The surface this nanobody covers on a DUF1905 domain-containing protein from Actinomycetes is a patch of strands and loops, with exposed hydrophobic side chains bordered by charged and polar ones. All structures and binding effects here are computed, not measured, and may be mistaken.

Target sequence: MTHDASARSVDDEDDFEEFTFRARLQSDSDNAGAWTVVVWPGSYELLGSRMPVKVAGTVDDMPVSTSVLPFGDGAHMLPLRADVRRRLAARGTHLGDEVAVRLHRR

Starting nanobody, numbered sequentially rather than by an antibody scheme: EVQLVESGGGLVQPGRSLTLSCAASGFTLSPYGMGWYRQAPGKQRELVAAIIYDVINYADSVKGRFTISRDNAKNSIYLQMNSLRPEDTALYYCARSSLYSGTRVDVWGQGTQVTVSS

Predicted structure:
Amino acid sequence: MTHDASARSVDDEDDFEEFTFRARLQSDSDNAGAWTVVVWPGSYELLGSRMPVKVAGTVDDMPVSTSVLPFGDGAHMLPLRADVRRRLAARGTHLGDEVAVRLHRR
Amino acid sequence: EVQLVESGGGLVQPGRSLTLSCAASGFTLSPYGMGWYRQAPGKQRELVAAIIYDVINYADSVKGRFTISRDNAKNSIYLQMNSLRPEDTALYYCARSSLYSGTRVDVWGQGTQVTVSS
């Protein structure tokens, strides 16, 4: 009797997986800070990596193409450049407000 | 002991260029964020440029004129400053940000003076 369990997993499609989450805009402290970020909890496990991962997608429907960076505690952070922060502020979204994030590996 | 030592400042004419260097010791640059900040007399310290991994951020006032770079083999970061203006006159600081403390600057250099004047 032959065993027929050699089916491949869906691992080949992981690079096309889209991730969604909501997170609050935060800044490193003080006016001297370089970054506005959102923290992606649990992302080390979701991405299978503690290293930077290149991503593209949206923050509240604004396009981004960047890397998520190791933050600690199982999480990456998504850094937002100053122009993205200004455009969010112009639309009424400020530090401490929640944004919707959609990302895929690129 | 963790240290950042800036060099390359000086007096230059408007329109000229300078390269600032920052040598790090007591830690490896990766995985830290690194940056250049500046403070002019009577003003608050402000971001000039920052780099962490492959992500770079510039202040609007320097974008297109200044370039930050990192050389992990030399454990150093650089700031190429082109088309210098009198408004760029400031004390320039190298800084390290810790990923695990919310990207807050946790080490400052002593600074190098850049003066842009006729």

At the start, the binder's CDR2 lies against target Trp35, Ser67 and Leu69, while CDR3 reaches target Asp28, Trp35 and Phe71. The framework meets the target loop carrying Ala32 and Ala34.

How does T103L/R104K rate as a change to binding? Beneficial, by prediction, and the mutant becomes the running best. In CDR3, Thr103 rests against target Asp28 and Trp35, whereas Leu103 contacts target Trp35 and Met77, a nonpolar setting that plausibly suits leucine. Binder Lys104 forms a salt bridge with target Asp30, which arginine only grazes, and framework Arg45 gains hydrogen bonds to target Asn31 and Ala32. Neither change can be credited alone.

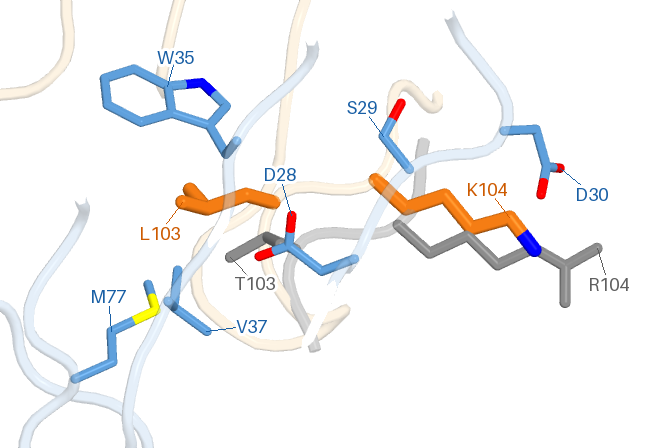
T103L/R104K is shown with old side chains in gray, new ones in orange, and target residues including Asp30, Trp35 and Met77 in blue. Throughout, dashed lines are the polar contacts of just the one model drawn; some don't hold up in repeat predictions, and the text doesn't count them.

Should D54Q/V105N go into the affinity-maturation round? No; it is predicted to undermine binding. CDR2 Asp54 hydrogen-bonds to target Ser67, but glutamine loses that bond and merely brushes target Lys54. CDR3 position 105 makes little contact with either side chain. Binder Arg45 also loses its bonds to the target loop, so the cost could arise in more than one place.

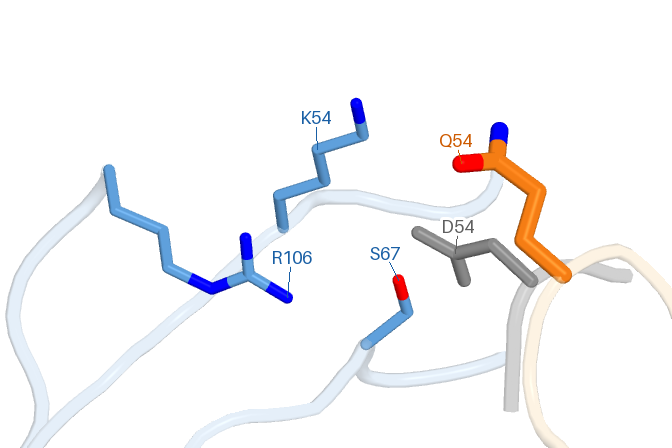
D54Q is shown with target Lys54, Ser67 and Arg106.

Is the G102L mutant worth pursuing? Not for binding, which is modelled as about the same, so glycine stays. CDR3 Gly102 hardly meets the target, while leucine reaches target Trp35, Val37 and Met77. Neighboring binder Leu103 gives up Met77, however, suggesting that one leucine simply takes over from the other.

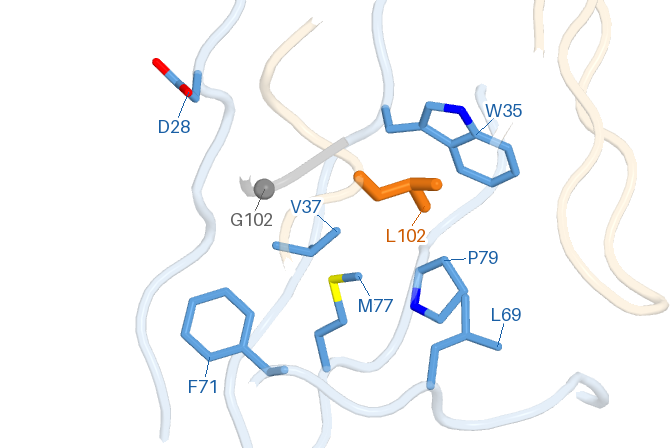
G102L appears among target Trp35, Val37, Phe71 and Met77.

Would A50L/V55I outcompete the running best for the target? No, it is expected to lose by a wide margin. Both changes enlarge CDR2 side chains that already touch target Trp35. Binder Leu50 keeps that contact, and Ile55 retains valine's partners while adding target Leu69. Binder Arg45 and Asp60 lose contacts with target Asn31 and Arg86, respectively. Crowding around the tryptophan is possible, but the contacts do not clearly explain so large a drop.

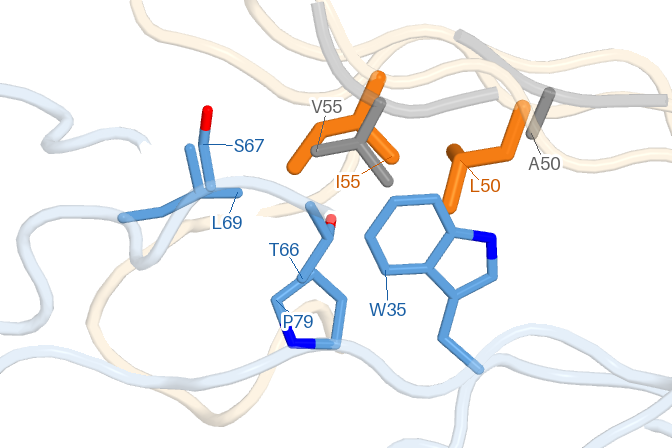
A50L/V55I is drawn with target Trp35, Ser67, Leu69 and Pro79.

What is the verdict on D54N/N57L for binding? Very harmful, the prediction says. In the running best's CDR2, Asp54 bonds to target Ser67, while Asn57 lies against target Trp35 and Arg81 and hydrogen-bonds to the backbone of target Ala82. The mutant cannot be placed reliably on the target, so its contacts are unknown. Leucine's side chain cannot form hydrogen bonds, which may contribute.

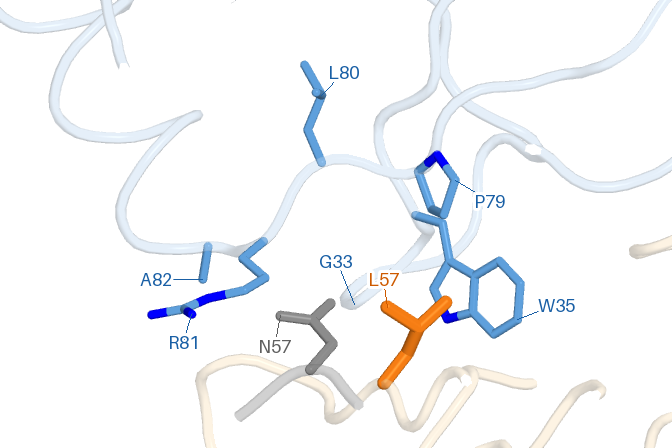
N57L is shown with target Trp35, Arg81 and Ala82.

Does Y100W belong in the affinity-maturation round? It is optional; computed binding seems unaffected, and tyrosine is kept. CDR3 Tyr100 leans on target Phe71, which the larger tryptophan only skims. Framework hydrogen bonds to target Asn31 and Ala32 disappear as binder Asn57 gains one to the backbone of target Ala34. The extra aromatic surface apparently buys nothing.

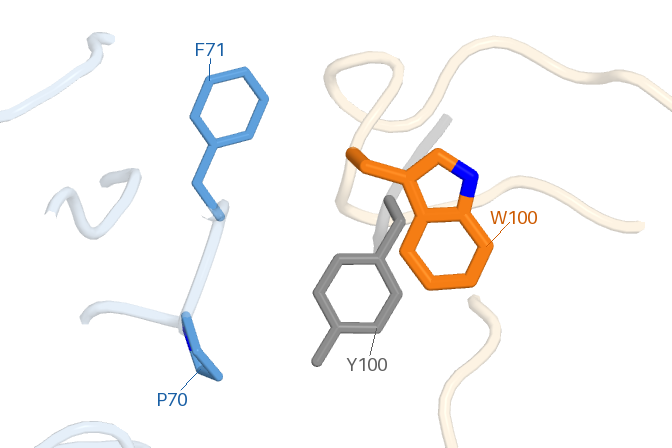
Y100W appears beside target Pro70 and Phe71.

Is D54W worth following up for binding? Not on that ground; predicted binding is essentially unchanged, and aspartate stays. In CDR2, tryptophan preserves the hydrogen bond to target Ser67 and spreads across target Pro52 and Lys54, while binder Val55 loses target Pro79. The position seems to tolerate bulk and loss of charge, perhaps because the serine bond survives.

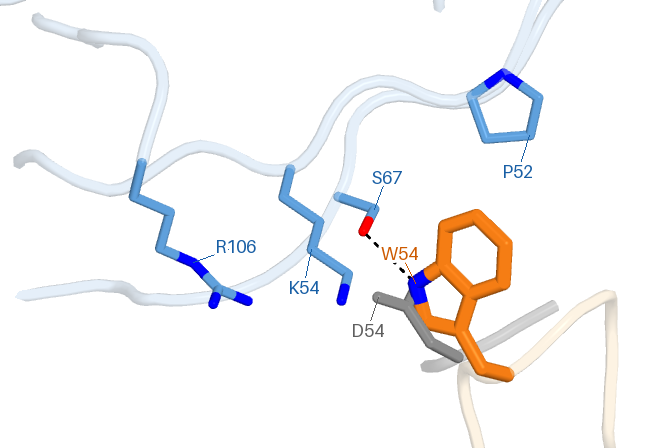
D54W is drawn with target Pro52, Lys54 and Ser67.

Would Y100R/K104R beat the running best to the target? Yes, it is predicted to, and both changes carry forward. In CDR3, Arg100 replaces tyrosine's packing against target Phe71 with a hydrogen bond to that residue's backbone and a salt bridge to target Asp73. Binder position 104 returns to arginine, giving up the salt bridge to target Asp30. The new polar contacts are a plausible source of the gain, though the pairing leaves this unproven.

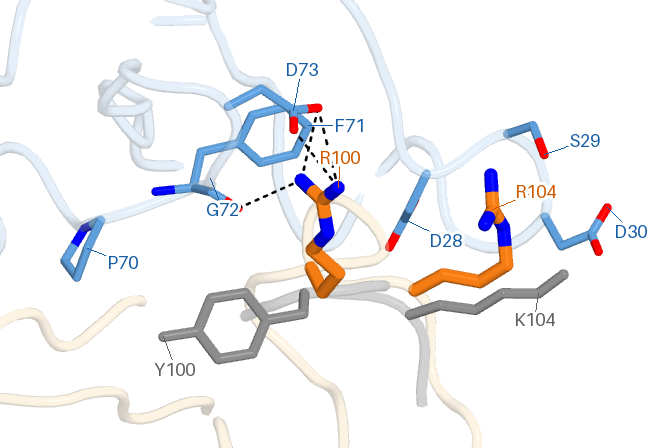
Y100R/K104R is shown with target Asp28, Asp30, Phe71 and Asp73.

How does I52A rate for binding? Most likely beneficial, as modelled, and it joins the running best. CDR2 Ile52 sits against target Trp35 and Leu69, which alanine scarcely reaches, yet binder Asp54 now gains a salt bridge to target Lys54. Trimming the side chain may let CDR2 settle more comfortably, even though binder Leu99 also loses touch with target Leu69.

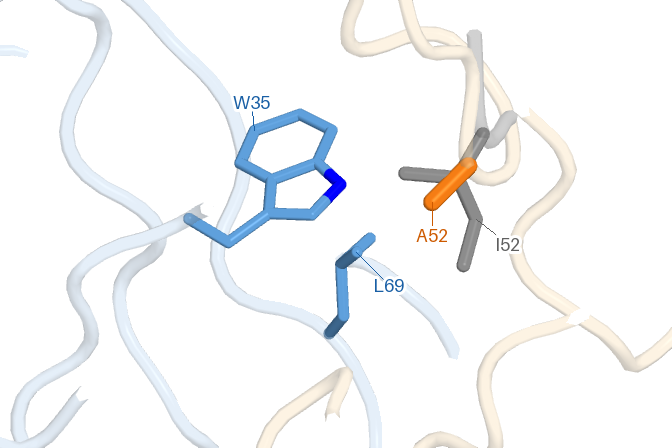
I52A appears with target Trp35 and Leu69.

Should affinity maturation take up V55A/N57K? No; it is expected to undermine binding severely. CDR2 Val55 nestles among target Trp35, Ser67, Leu69 and Pro79, and binder Asn57 bonds to the backbone of target Ala82. No trustworthy bound arrangement emerges for the mutant. Alanine may leave a hydrophobic gap, and lysine would bring positive charge near target Arg81, but both explanations are inferences.

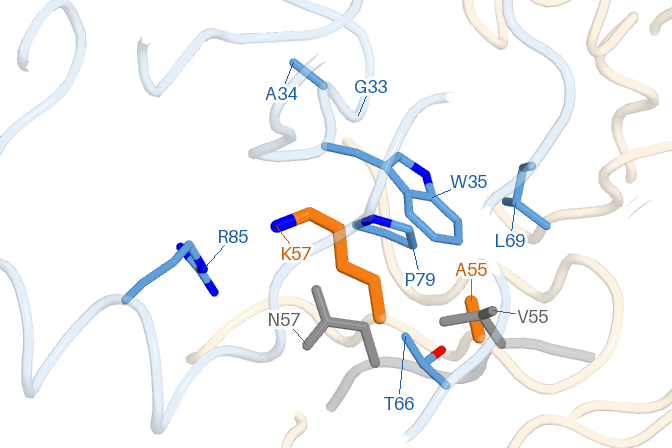
V55A/N57K is drawn with target Trp35, Leu69, Pro79 and Arg85.

Is L99W/L103V worth pursuing for binding? No, it is predicted to bind far worse. In CDR3, Leu99 contacts target Pro70 and Met77, while tryptophan keeps the methionine and trades the proline for target Trp35 and Phe71. Shortening binder Leu103 to valine exchanges target Met77 for Val37. Framework contacts with target Asn31 and Ala32 are also lost, suggesting that the reshaped CDR3 disturbs how the nanobody sits.

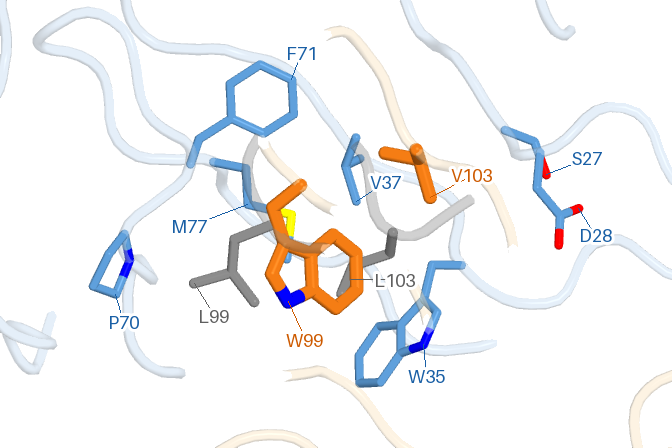
L99W/L103V is shown with target Trp35, Val37, Phe71 and Met77, the old binder laid onto the new pose.

Would R100L/R104N win a contest with the running best for the target? No, the prediction has it losing badly. In the running best, CDR3 Arg100 now only grazes target Phe71 and Gly72, and leucine makes fuller contact with the phenylalanine. Binder Asn104 hydrogen-bonds to target Ser29, replacing arginine's contact with target Asp28. These local gains may be outweighed as framework Gln44 and Arg45 lose their hold on the target loop. Removing positive charges near the target's aspartates could also hurt.

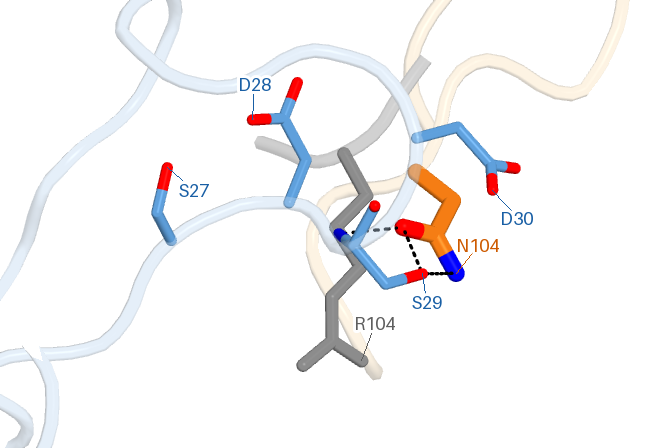
R104N appears beside target Ser27, Asp28, Ser29 and Asp30.

How should V55I/N57E be rated for binding? Strongly harmful, by prediction. In CDR2, Ile55 keeps all of valine's partners, and Glu57 retains asparagine's contacts with target Trp35 and Arg81 and its bond to the backbone of target Ala82. The contacts do not explain the loss. Both replacements are larger, so a tight fit is one possibility.

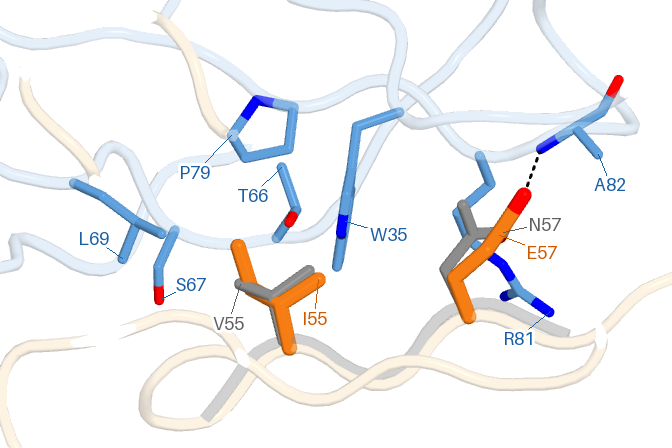
V55I/N57E is drawn with target Trp35, Leu69, Arg81 and Ala82.

Should L103V enter the affinity-maturation round? No; computed binding falls sharply. Valine at this CDR3 position still touches target Trp35 and Met77, but binder Asn57 loses target Arg81 and binder Leu99 loses target Pro70. Because the change stands alone, it shows that Leu103 matters to the prediction. A shorter, beta-branched side chain may reach the same partners only by shifting the rest of the interface.

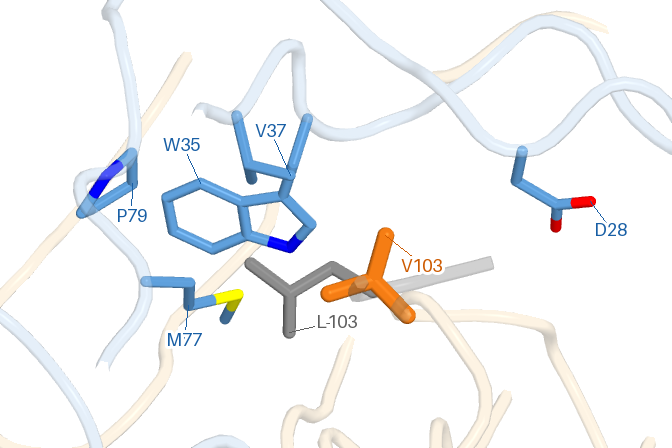
L103V is shown with target Trp35, Val37 and Met77.

Does N57E/L103P merit pursuit for binding? No, it is modelled to bind much worse. CDR2 Glu57 preserves asparagine's contacts, while CDR3 Pro103 keeps target Trp35 but swaps target Met77 for Val37. Binder Leu99 again loses target Pro70. Proline lacks leucine's reach and restricts the backbone, a plausible cost, although the glutamate may share the blame.

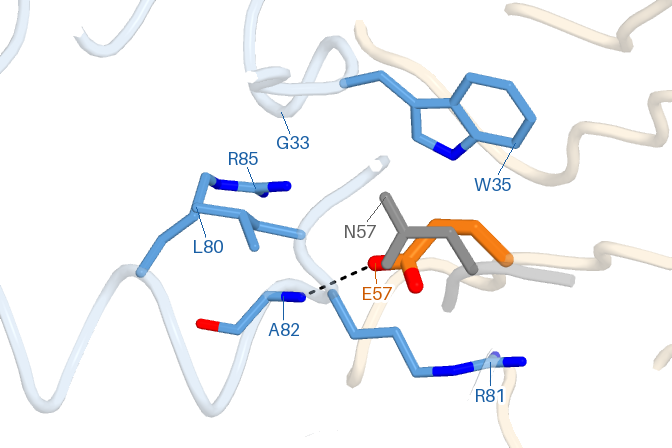
N57E appears with target Trp35, Arg81, Ala82 and Arg85.

Would G102P outcompete the running best? No, it is expected to lose. CDR3 Gly102 lies at the fringe of target Val37, Phe71 and Met77, and proline presses more closely on the latter two. Framework Gln44 and Arg45, however, lose contacts with the target loop at Asn31 and Ala32. Since leucine is tolerated here in an earlier mutant, proline's rigidity is a likelier cause than its size.

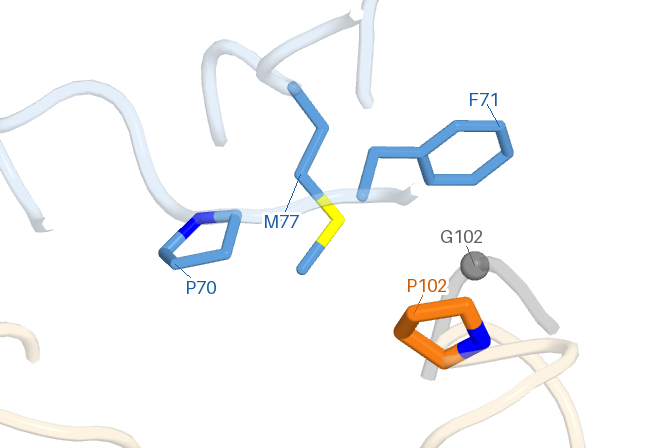
G102P is drawn with target Pro70, Phe71 and Met77, the old binder laid onto the new pose.

How does L99V/L103R rate as a change to binding? Very harmful, according to the prediction. In CDR3, Val99 loses leucine's contact with target Met77 and only brushes target Pro70. Binder Arg103 keeps Met77, reaches target Asp28 and bonds to the backbone of target Pro70, but leaves target Trp35. Framework bonds to the target loop go too. The new polar contact apparently cannot repay these losses.

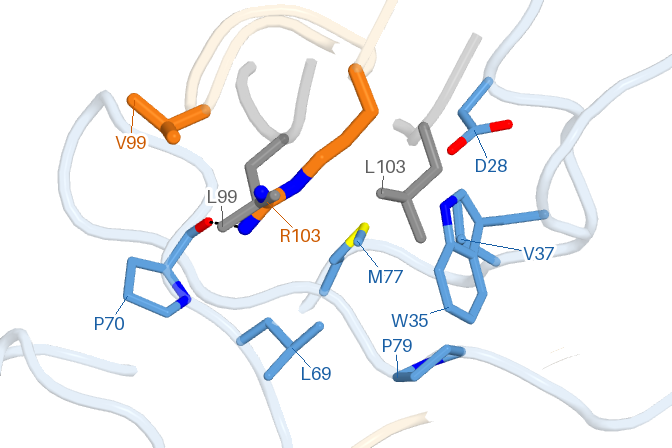
L99V/L103R is shown with target Asp28, Trp35, Pro70 and Met77.

The best design overall carries I52A/Y100R/T103L, with position 104 back at its original arginine. It is predicted to bind far better than the start, with a confidently modelled interface.

Its sequence: EVQLVESGGGLVQPGRSLTLSCAASGFTLSPYGMGWYRQAPGKQRELVAAIAYDVINYADSVKGRFTISRDNAKNSIYLQMNSLRPEDTALYYCARSSLRSGLRVDVWGQGTQVTVSS

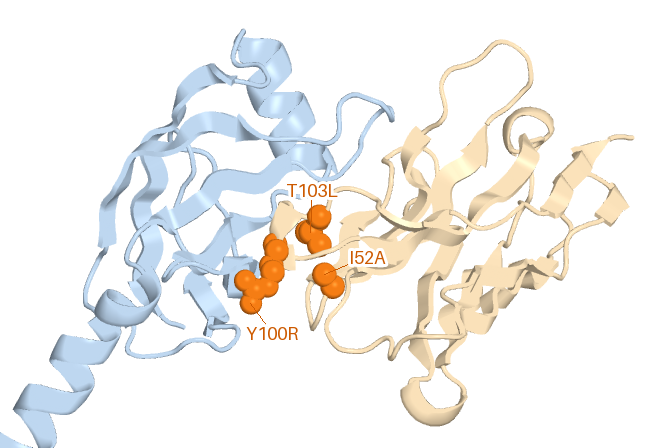
The whole final complex shows the target in pale blue, the binder in pale orange, and the side chains of I52A/Y100R/T103L as orange spheres.

The predictions favor a binder that covers target Trp35, Leu69 and Met77 with nonpolar side chains of closely matched size. The clearest preferences on the binder are leucine over valine at 103 and alanine over isoleucine at 52. Binder Ala50, Val55 and Leu99 line the same patch, and Asn57 adds a hydrogen bond to the target backbone. All appear worth keeping, though the evidence comes from paired changes.

Around this core, the predictions favor a hydrogen-bonding partner for target Ser67 at binder position 54 and, less certainly, arginines at binder positions 100 and 104. They also tend to favor keeping framework Arg45 against target Asn31 and Ala32. Extra bulk at binder positions 54, 100 or 102 brings no expected gain by itself. The changes to avoid in the binder are proline at 102, short or charged replacements for Leu103, and resizing the side chains at 50, 55, 57 and 99, even when a replacement appears to add contacts.